# Designing a minibinder against a plasmid stabilization system protein

The target is a plasmid stabilization system protein from Myxococcota.

Target sequence: MRVRYSLAAEAELADAVDWYASREDGERLVDRFLREVARVESLAGEGPRAWPEVEPGVRRVVLDRFPFSLIYRIAVDELQVLAVAHHSRRPGYWRDRLG

Starting binder sequence: MSEALVKGLEKLSPAAASHLYRKAKKKLAERYGIKLKPPEEEPFYDVEEEVERAALEYPEFREIFLEEVEKFIAAELARAELRAFRRELQ

Predicted structure:
Amino acid sequence: MRVRYSLAAEAELADAVDWYASREDGERLVDRFLREVARVESLAGEGPRAWPEVEPGVRRVVLDRFPFSLIYRIAVDELQVLAVAHHSRRPGYWRDRLG
Amino acid sequence: MSEALVKGLEKLSPAAASHLYRKAKKKLAERYGIKLKPPEEEPFYDVEEEVERAALEYPEFREIFLEEVEKFIAAELARAELRAFRRELQ
Repeated sequence: MRVRYSLAAEAELADAVDWYASREDGERLVDRFLREVARVESLAGEGPRAWPEVEPGVRRVVLDRFPFSLIYRIAVDELQVLAVAHHSRRPGYWRDRLG
Repeated sequence: MSEALVKGLEKLSPAAASHLYRKAKKKLAERYGIKLKPPEEEPFYDVEEEVERAALEYPEFREIFLEEVEKFIAAELARAELRAFRRELQ
């Protein structure tokens, strides 16, 4: 199943990448972060209903060893990422992205 | 679109493609003063379509993006080989 990011979710991904890139050994840290994002993208694309709903039609998958979750919904032919949510953010802050 | 671009995109996760697209956009602006048009479709972003569009319009973007893809894949392979080697030593 194809995975697409909302513009807001892509911006959050970019911010996270920029933060990790600024750390010591940042290239390696960014690689690990992106690999973990890719892992959960792939698992969600293969089994989109595998993770619990946090709201009707909206699901969350938690990244291993990084304080982020992918917030997503299932569309007709694609999985839509609404947020790359840092765990310190207010629960449900992304609700305005549901359109 | 060149065969190299298609093959590169096939090896990238959506997140990795987004990262490299953003990186290539930044370098395009820094090196050539070229700013790409914003995505045509909202609210959802298809990074593969944006890469294809930019590469058709600007050969400079295509060259930068392919460089970034090559570097990214090489680093990923090197790290995977290092992990396998460490496992053998245990």

All structures and changes in binding described here are computational predictions, and none has been confirmed by measurement.

## The binder's helices and the target's helical face

Here's what Arg22Trp with Arg79Trp is predicted to do to this binder: it lowers affinity sharply. In the starting design, binder Arg22 in helix 2 forms a salt bridge with target Asp18, and binder Arg79 in helix 4 forms one with target Asp31. Tryptophan is bulky and uncharged, which may explain why the variant cannot be placed reliably on the target.

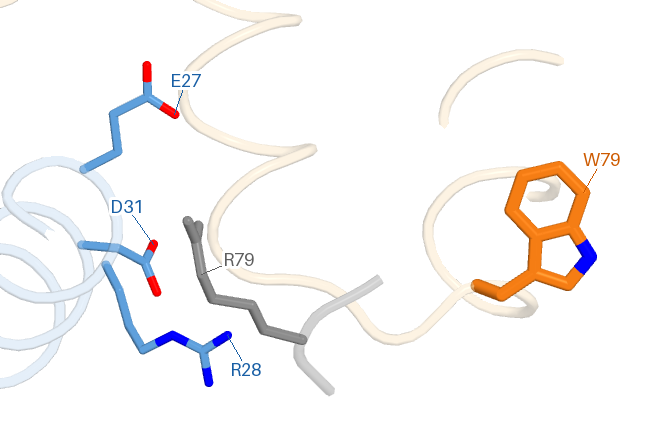
Arg79Trp, laid onto the earlier design's pose, with the old side chain gray, the new one orange, and target Glu27, Arg28 and Asp31 blue. In every panel, a dashed line is a polar contact in that particular model; the text follows the consensus of the predictions, so the two can differ.

Against the target, the His19Met, Tyr45Lys and Arg79Asn variant is predicted to perform far worse than the running best, still the starting design. Met19 keeps the contacts with target Val17 and Leu34. In the binder's loop, however, Lys45 loses the backbone hydrogen bond to target Tyr5 and the packing against target Leu7, while Asn79 gives up the salt bridge. Either position could be responsible.

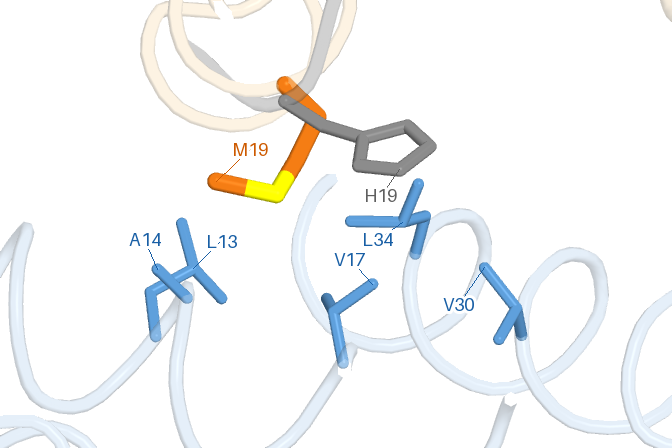
His19Met beside target Leu13, Val17 and Leu34.

What His19Phe with Arg22Lys produces, in the model, is much weaker binding. Phe19 still rests against target Val17 and Leu34. Lys22 keeps its contact with target Ala14 but misses the bridge to target Asp18, and binder Arg79 gains one to target Glu27. These modest changes do not explain so large a drop.

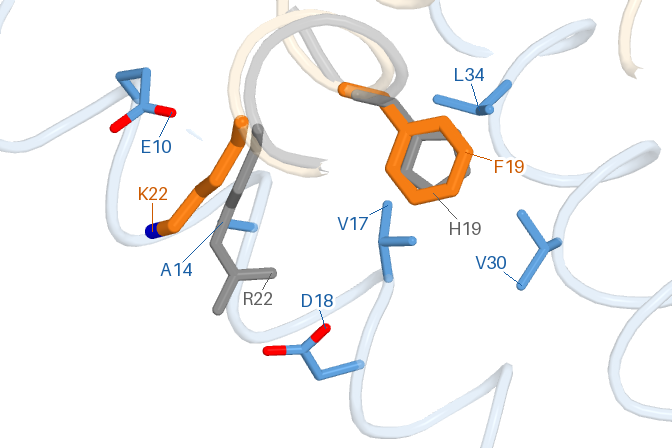
His19Phe and Arg22Lys with target Ala14, Val17, Asp18 and Leu34.

Here's what Pro14Glu with Arg22Ala is expected to do: it greatly lowers affinity. Binder Pro14, at the start of helix 2, lies against target Val3 and Glu41, so a glutamate there may meet charge repulsion. Alanine also removes the bridge to target Asp18. No dependable complex emerges to separate these possibilities.

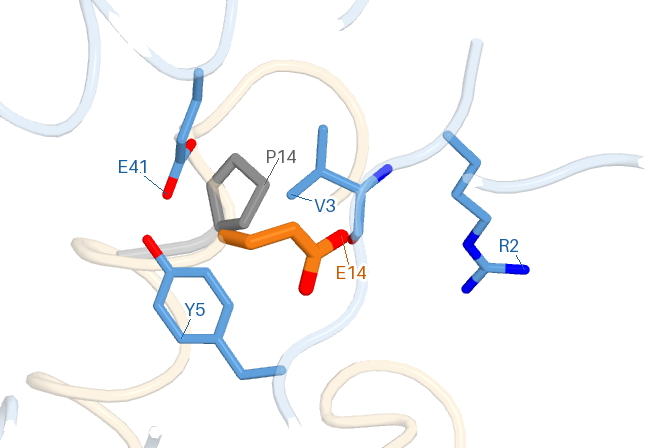
Pro14Glu near target Val3, Tyr5 and Glu41.

The Ser13Lys, Pro14Glu and His19Tyr variant is computed to perform far worse than the running best. Its placement is again uncertain. Besides repeating the acid near target Glu41, it puts larger side chains where binder Ser13 meets target Ala38 and binder His19 meets target Val17 and Leu34, so crowding may contribute.

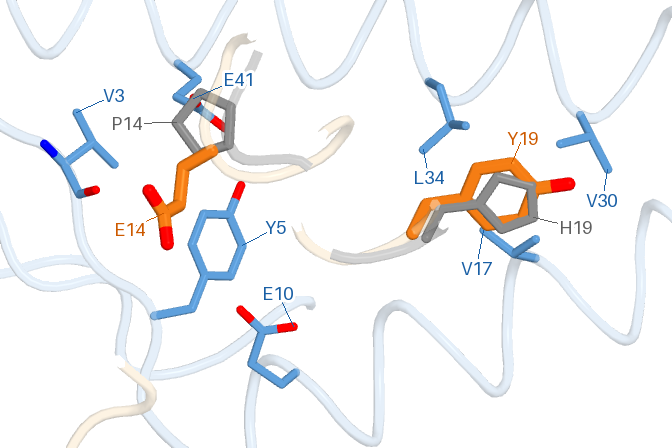
Pro14Glu and His19Tyr with target Val3, Val17, Leu34 and Glu41.

## The target's strand edge and the neighbouring helices

What Pro43Arg, Tyr45Phe and Ala75Lys together produce is tighter predicted binding. Binder positions 43 and 45 keep their backbone hydrogen bonds to target Leu7 and Tyr5, respectively. Phe45 covers target Leu7 and Glu10 as tyrosine does, suggesting that the hydroxyl is dispensable. Lys75 brings a positive charge just within reach of target Glu27 and Asp31, where alanine makes no lasting contact. No single replacement can be credited, and all three carry forward as the running best.

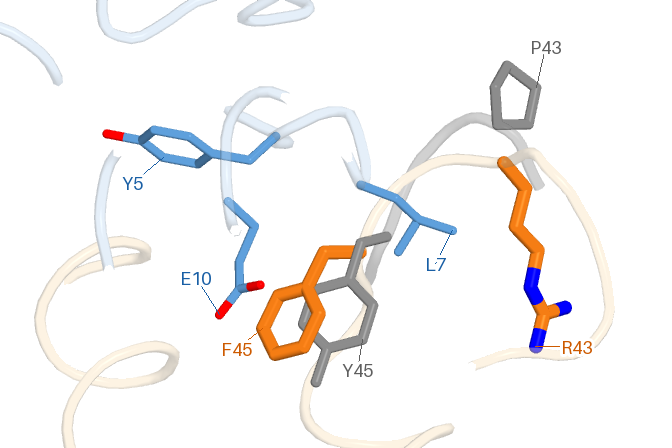
Tyr45Phe and Pro43Arg alongside target Tyr5, Leu7 and Glu10.

Here's what Ser13Tyr, Ser18Phe and Glu76Tyr do to the modelled affinity: they lower it steeply. Tyr13 stays against target Ala38. Phe18 touches target Glu10 without serine's hydrogen bond, and Tyr76 trades a salt bridge with target Arg35 for packing and a hydrogen bond to target Asp31. The added rings apparently fail to repay the polar pairings they displace.

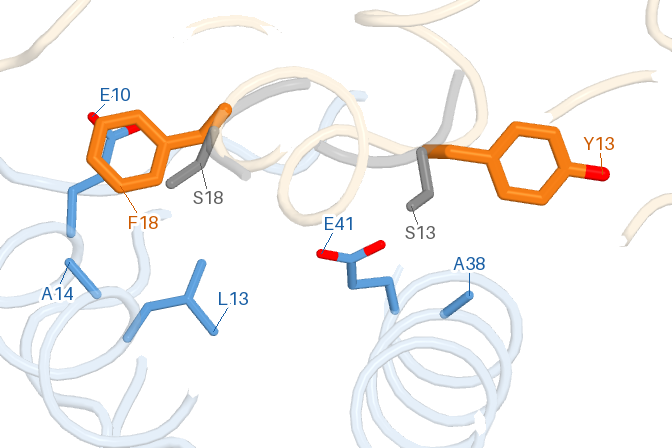
Ser18Phe and Ser13Tyr with target Glu10, Leu13 and Ala38.

Against the target, the Ser18Phe and Lys75Phe variant is predicted to perform worse than the running best. Phe18 exchanges serine's hydrogen bond for wider contact with target Tyr5, Glu10 and Leu13, while binder Arg22 switches its bridge from target Glu10 to Asp18. Phe75 lies against target Glu27 and Asp31, acids that probably suit lysine better.

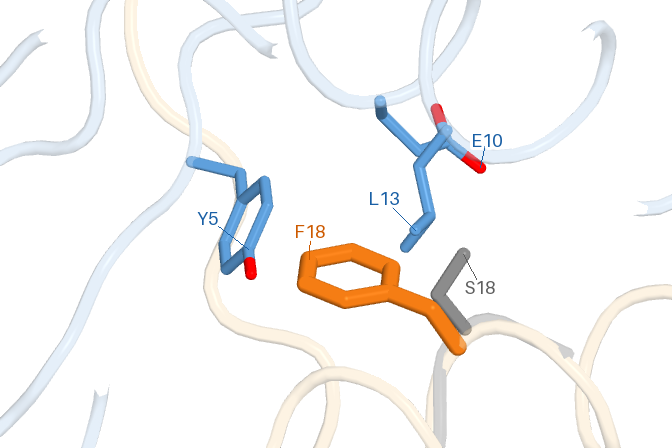
Ser18Phe among target Tyr5, Glu10 and Leu13.

What Ser18Ala, Phe44Ser and Glu76Tyr are expected to produce is much weaker binding. The model finds no convincing bound arrangement. In the running best, binder Phe44 spans target Arg4, Tyr5, Ser6 and Gln80, a surface that serine is probably too small to cover. The other replacements remove the side chains that pair with target Glu10 and Arg35.

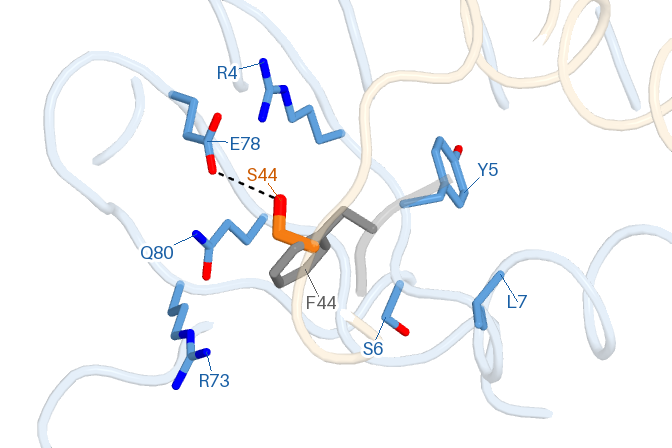
Phe44Ser with target Arg4, Tyr5, Ser6 and Gln80.

## Binder helix 2 and the surface around target Glu41

Here's what Ala15Glu with Arg79Gly is predicted to do: it lowers affinity drastically. Binder Ala15 sits against target Val37, with its backbone hydrogen-bonded to target Glu41, so glutamate could both crowd the site and repel that acid. Gly79 removes a side chain that touches target Arg35 and may loosen helix 4. Without a reliable complex, both explanations remain inferences.

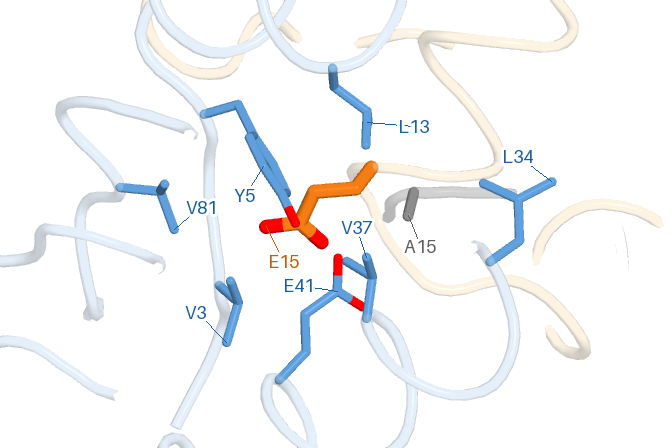
Ala15Glu, laid onto the earlier design's pose, with target Leu13, Val37 and Glu41.

The Pro14Ile and Phe44Tyr variant performs worse than the running best in the prediction. Ile14 gains a backbone hydrogen bond to target Glu41 but loses proline's contact with target Val3. Tyr44 preserves the ring's packing and adds hydrogen bonds to target Arg73 and Gln80. The contacts leave the decline largely unexplained, though new hydrogen bonds must always compete with those made to water.

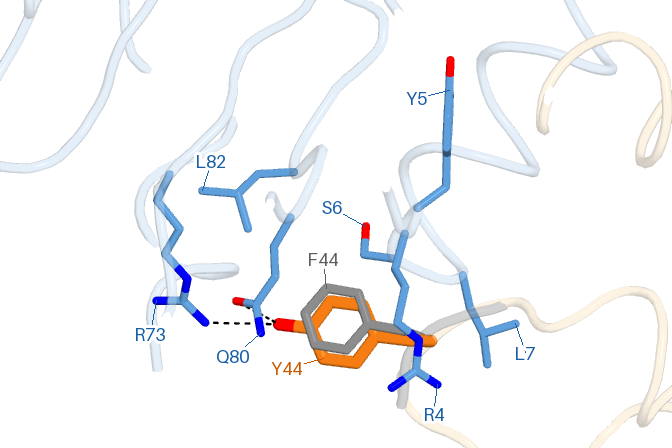
Phe44Tyr beside target Tyr5, Arg73 and Gln80.

What Pro14Thr with Ser18Ile produces, where the target is concerned, is tighter predicted binding. Thr14 keeps the contacts with target Val3 and Tyr5, hydrogen-bonds to the backbone of that valine, and uses its own backbone to bond with target Glu41. Unlike proline, it offers both a hydroxyl and a backbone NH. Ile18 gives up the hydrogen bond to target Glu10 but nestles among target Tyr5, Glu10 and Leu13, plausibly covering nonpolar surface that serine leaves open. Both replacements join the running best.

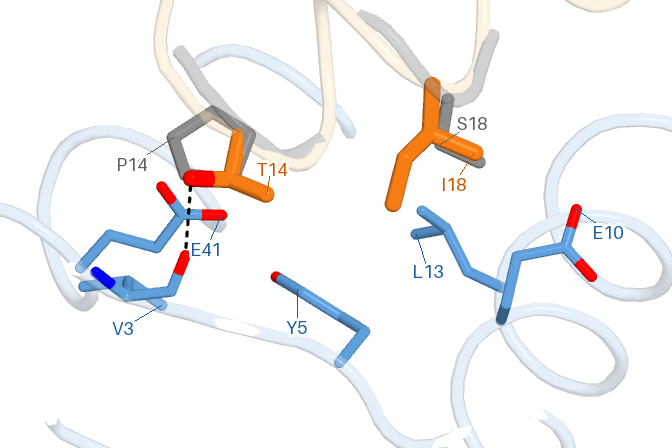
Pro14Thr and Ser18Ile with target Val3, Tyr5, Glu10, Leu13 and Glu41.

Here's what Thr14Leu, Arg43Tyr and Lys75Leu do to the computed affinity: they lower it sharply. Leu14 still packs but loses both of threonine's hydrogen bonds, and binder Ala15 loses its bond to target Glu41. Tyr43 retains the backbone pairing with target Leu7. Leu75 forfeits the salt bridges that lysine now makes with target Glu27 and Asp31. Lost polar contacts in both regions are a likely cause.

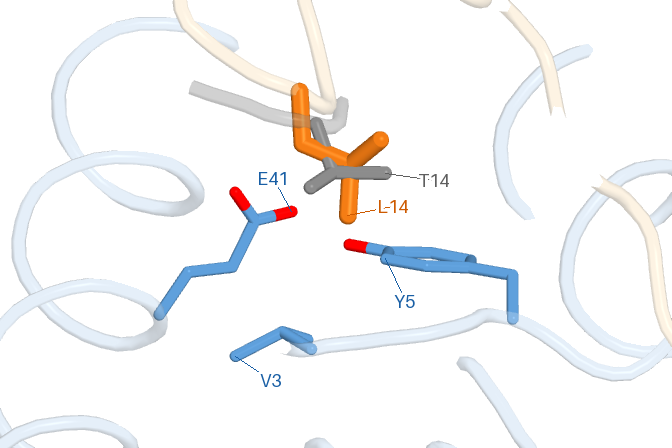
Thr14Leu near target Val3, Tyr5 and Glu41.

## Helix 4, the loop and the surface between them

Against the target, the Ala4Glu, Glu52Leu and Arg79Phe variant is predicted to perform about on par with the running best. Binder positions 4 and 52 make no consistent target contact before or after. Phe79 leans on target Arg35 as arginine does, without the like charge, while binder Arg22 loses its bridge to target Glu10. These effects may be small or may cancel, and the replacements are not kept.

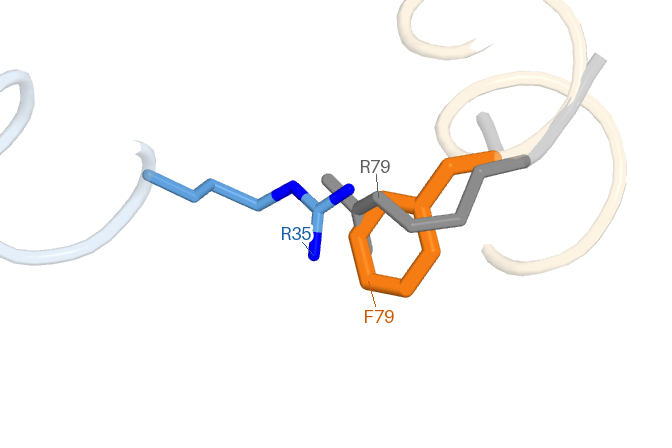
Arg79Phe beside target Arg35.

What Glu42Asp, Phe44Ser and Glu76Lys produce in the model is weaker binding. Either acid at binder position 42 only grazes target Leu7. Ser44 merely brushes the strand that phenylalanine covers, and binder Arg43 loses its backbone bond to target Leu7, so the ring may help seat the loop. Lys76 also breaks the salt bridge to target Arg35.

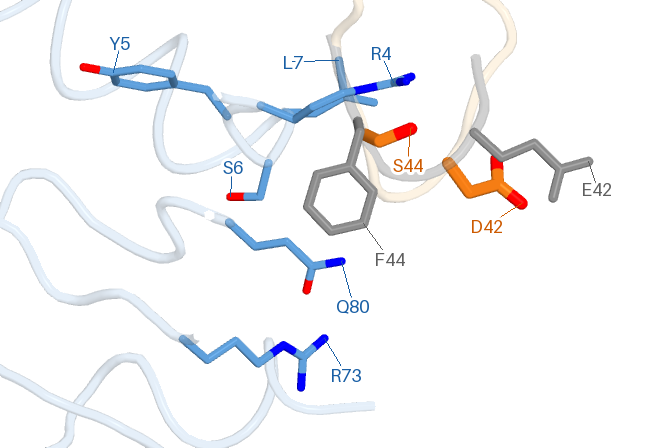
Phe44Ser and Glu42Asp with target Tyr5, Ser6, Leu7 and Gln80.

Here's what Ser13Tyr with Ile18Arg is expected to do: it greatly lowers affinity. Tyr13 extends from target Ala38 to Leu34 and Arg35. Arg18 keeps isoleucine's packing partners, forms salt bridges with target Glu10 and Glu41, and bonds to the backbone of target Val3. Meanwhile, binder Thr14 loses its hold on target Val3 and Tyr5. Displacing threonine and partly burying a charge may cost more than the new contacts return.

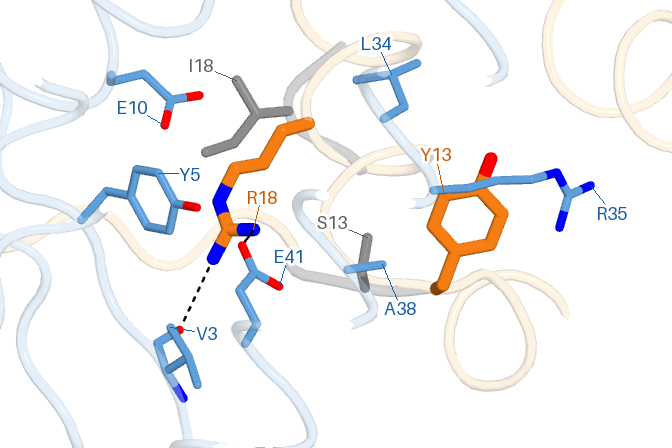
Ile18Arg and Ser13Tyr with target Val3, Glu10, Ala38 and Glu41.

The binder's Glu41Gly and Phe44Trp variant is computed to perform roughly on par with the running best. Glycine removes only glancing contacts with target Arg4 and Leu7. Trp44 keeps phenylalanine's partners and adds target Arg4 and Leu82, while binder Thr14 loses its hydrogen bond to target Val3. A larger ring seems tolerated, but the running best stays unchanged.

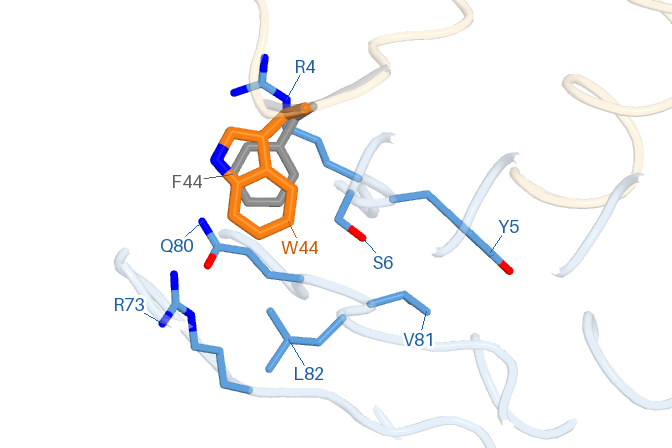
Phe44Trp with target Arg4, Tyr5, Gln80 and Leu82.

What Phe72Asn with Lys75Tyr produces is weaker predicted binding. Asn72 loses light contacts with target Asp31 and Leu34. Tyr75 touches and hydrogen-bonds to target Asp31, but cannot reproduce lysine's salt bridges to that residue and target Glu27. This fits a preference for positive charge, although losing binder Phe72 may matter too.

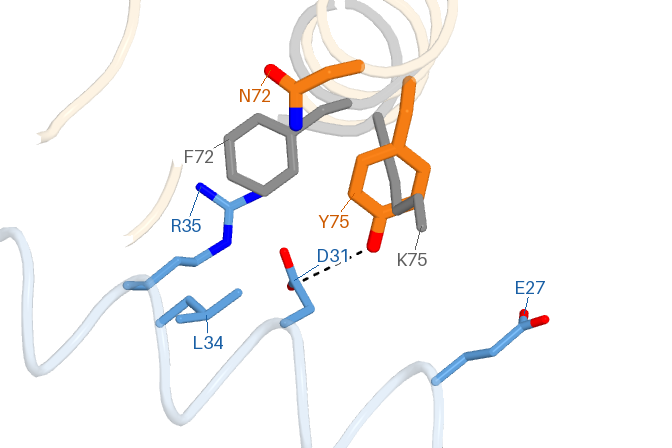
Lys75Tyr and Phe72Asn near target Glu27, Asp31 and Leu34.

Here's what Thr14Pro, Ile18Ser and Lys75Phe are predicted to do to this binder: they lower affinity. Pro14 touches only target Glu41, without threonine's hydrogen bonds. Ser18 recovers its bond to target Glu10 but loses the packing against target Tyr5 and Leu13, and Phe75 meets target Glu27 and Asp31 with no complementary charge. The result agrees with the earlier gain from Thr14 and Ile18, without isolating either.

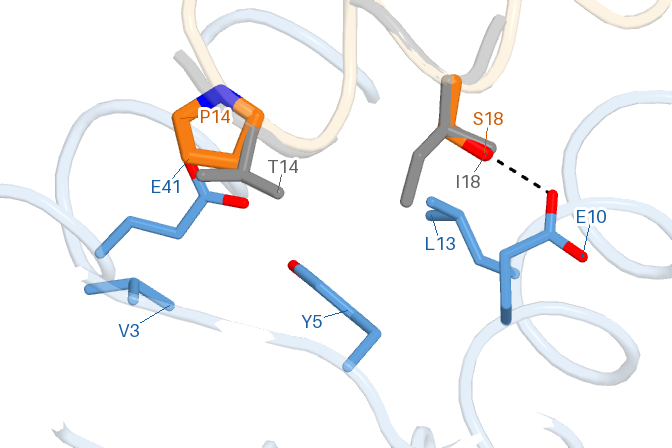
Thr14Pro and Ile18Ser with target Val3, Tyr5, Glu10, Leu13 and Glu41.

## The interface as a whole

The best design overall carries Pro14Thr, Ser18Ile, Pro43Arg, Tyr45Phe and Ala75Lys. It is predicted to bind far better than the starting design, and its interface is modelled with confidence.

Final binder sequence: MSEALVKGLEKLSTAAAIHLYRKAKKKLAERYGIKLKPPEEERFFDVEEEVERAALEYPEFREIFLEEVEKFIAKELARAELRAFRRELQ

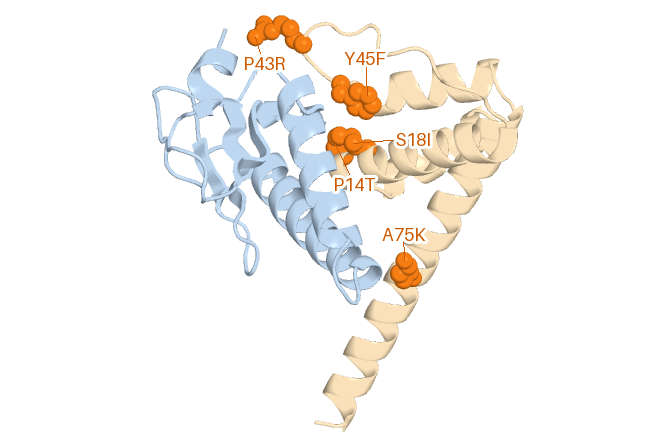
The whole final complex, with the target pale blue, the binder pale orange, and side chains that differ from the start as orange spheres.

Every variant combines replacements, so the preferences of single positions are inferred. In binder helix 2, the predictions favor threonine at 14 to bond with target Val3 and Glu41, a small alanine at 15, and a branched nonpolar isoleucine at 18 against target Tyr5 and Leu13. Binder His19 and Arg22 complete this face, and every variant that replaces either is predicted to bind much more weakly.

In the binder's loop, the predictions favor backbone pairing from positions 43 and 45 to target Leu7 and Tyr5, supported by aromatic rings at 44 and 45. Phenylalanine serves at both, and tryptophan appears acceptable at 44. In helix 4, they favor complementary charges, with binder Lys75 facing target Glu27 and Asp31 and binder Glu76 facing target Arg35.

The predictions disfavor acids at binder positions 14 and 15, large side chains at 13, phenylalanine or arginine at 18, removal of the loop's rings, and uncharged residues at 75. Added contacts alone are a poor guide against this target, because they can come at the expense of those already in place.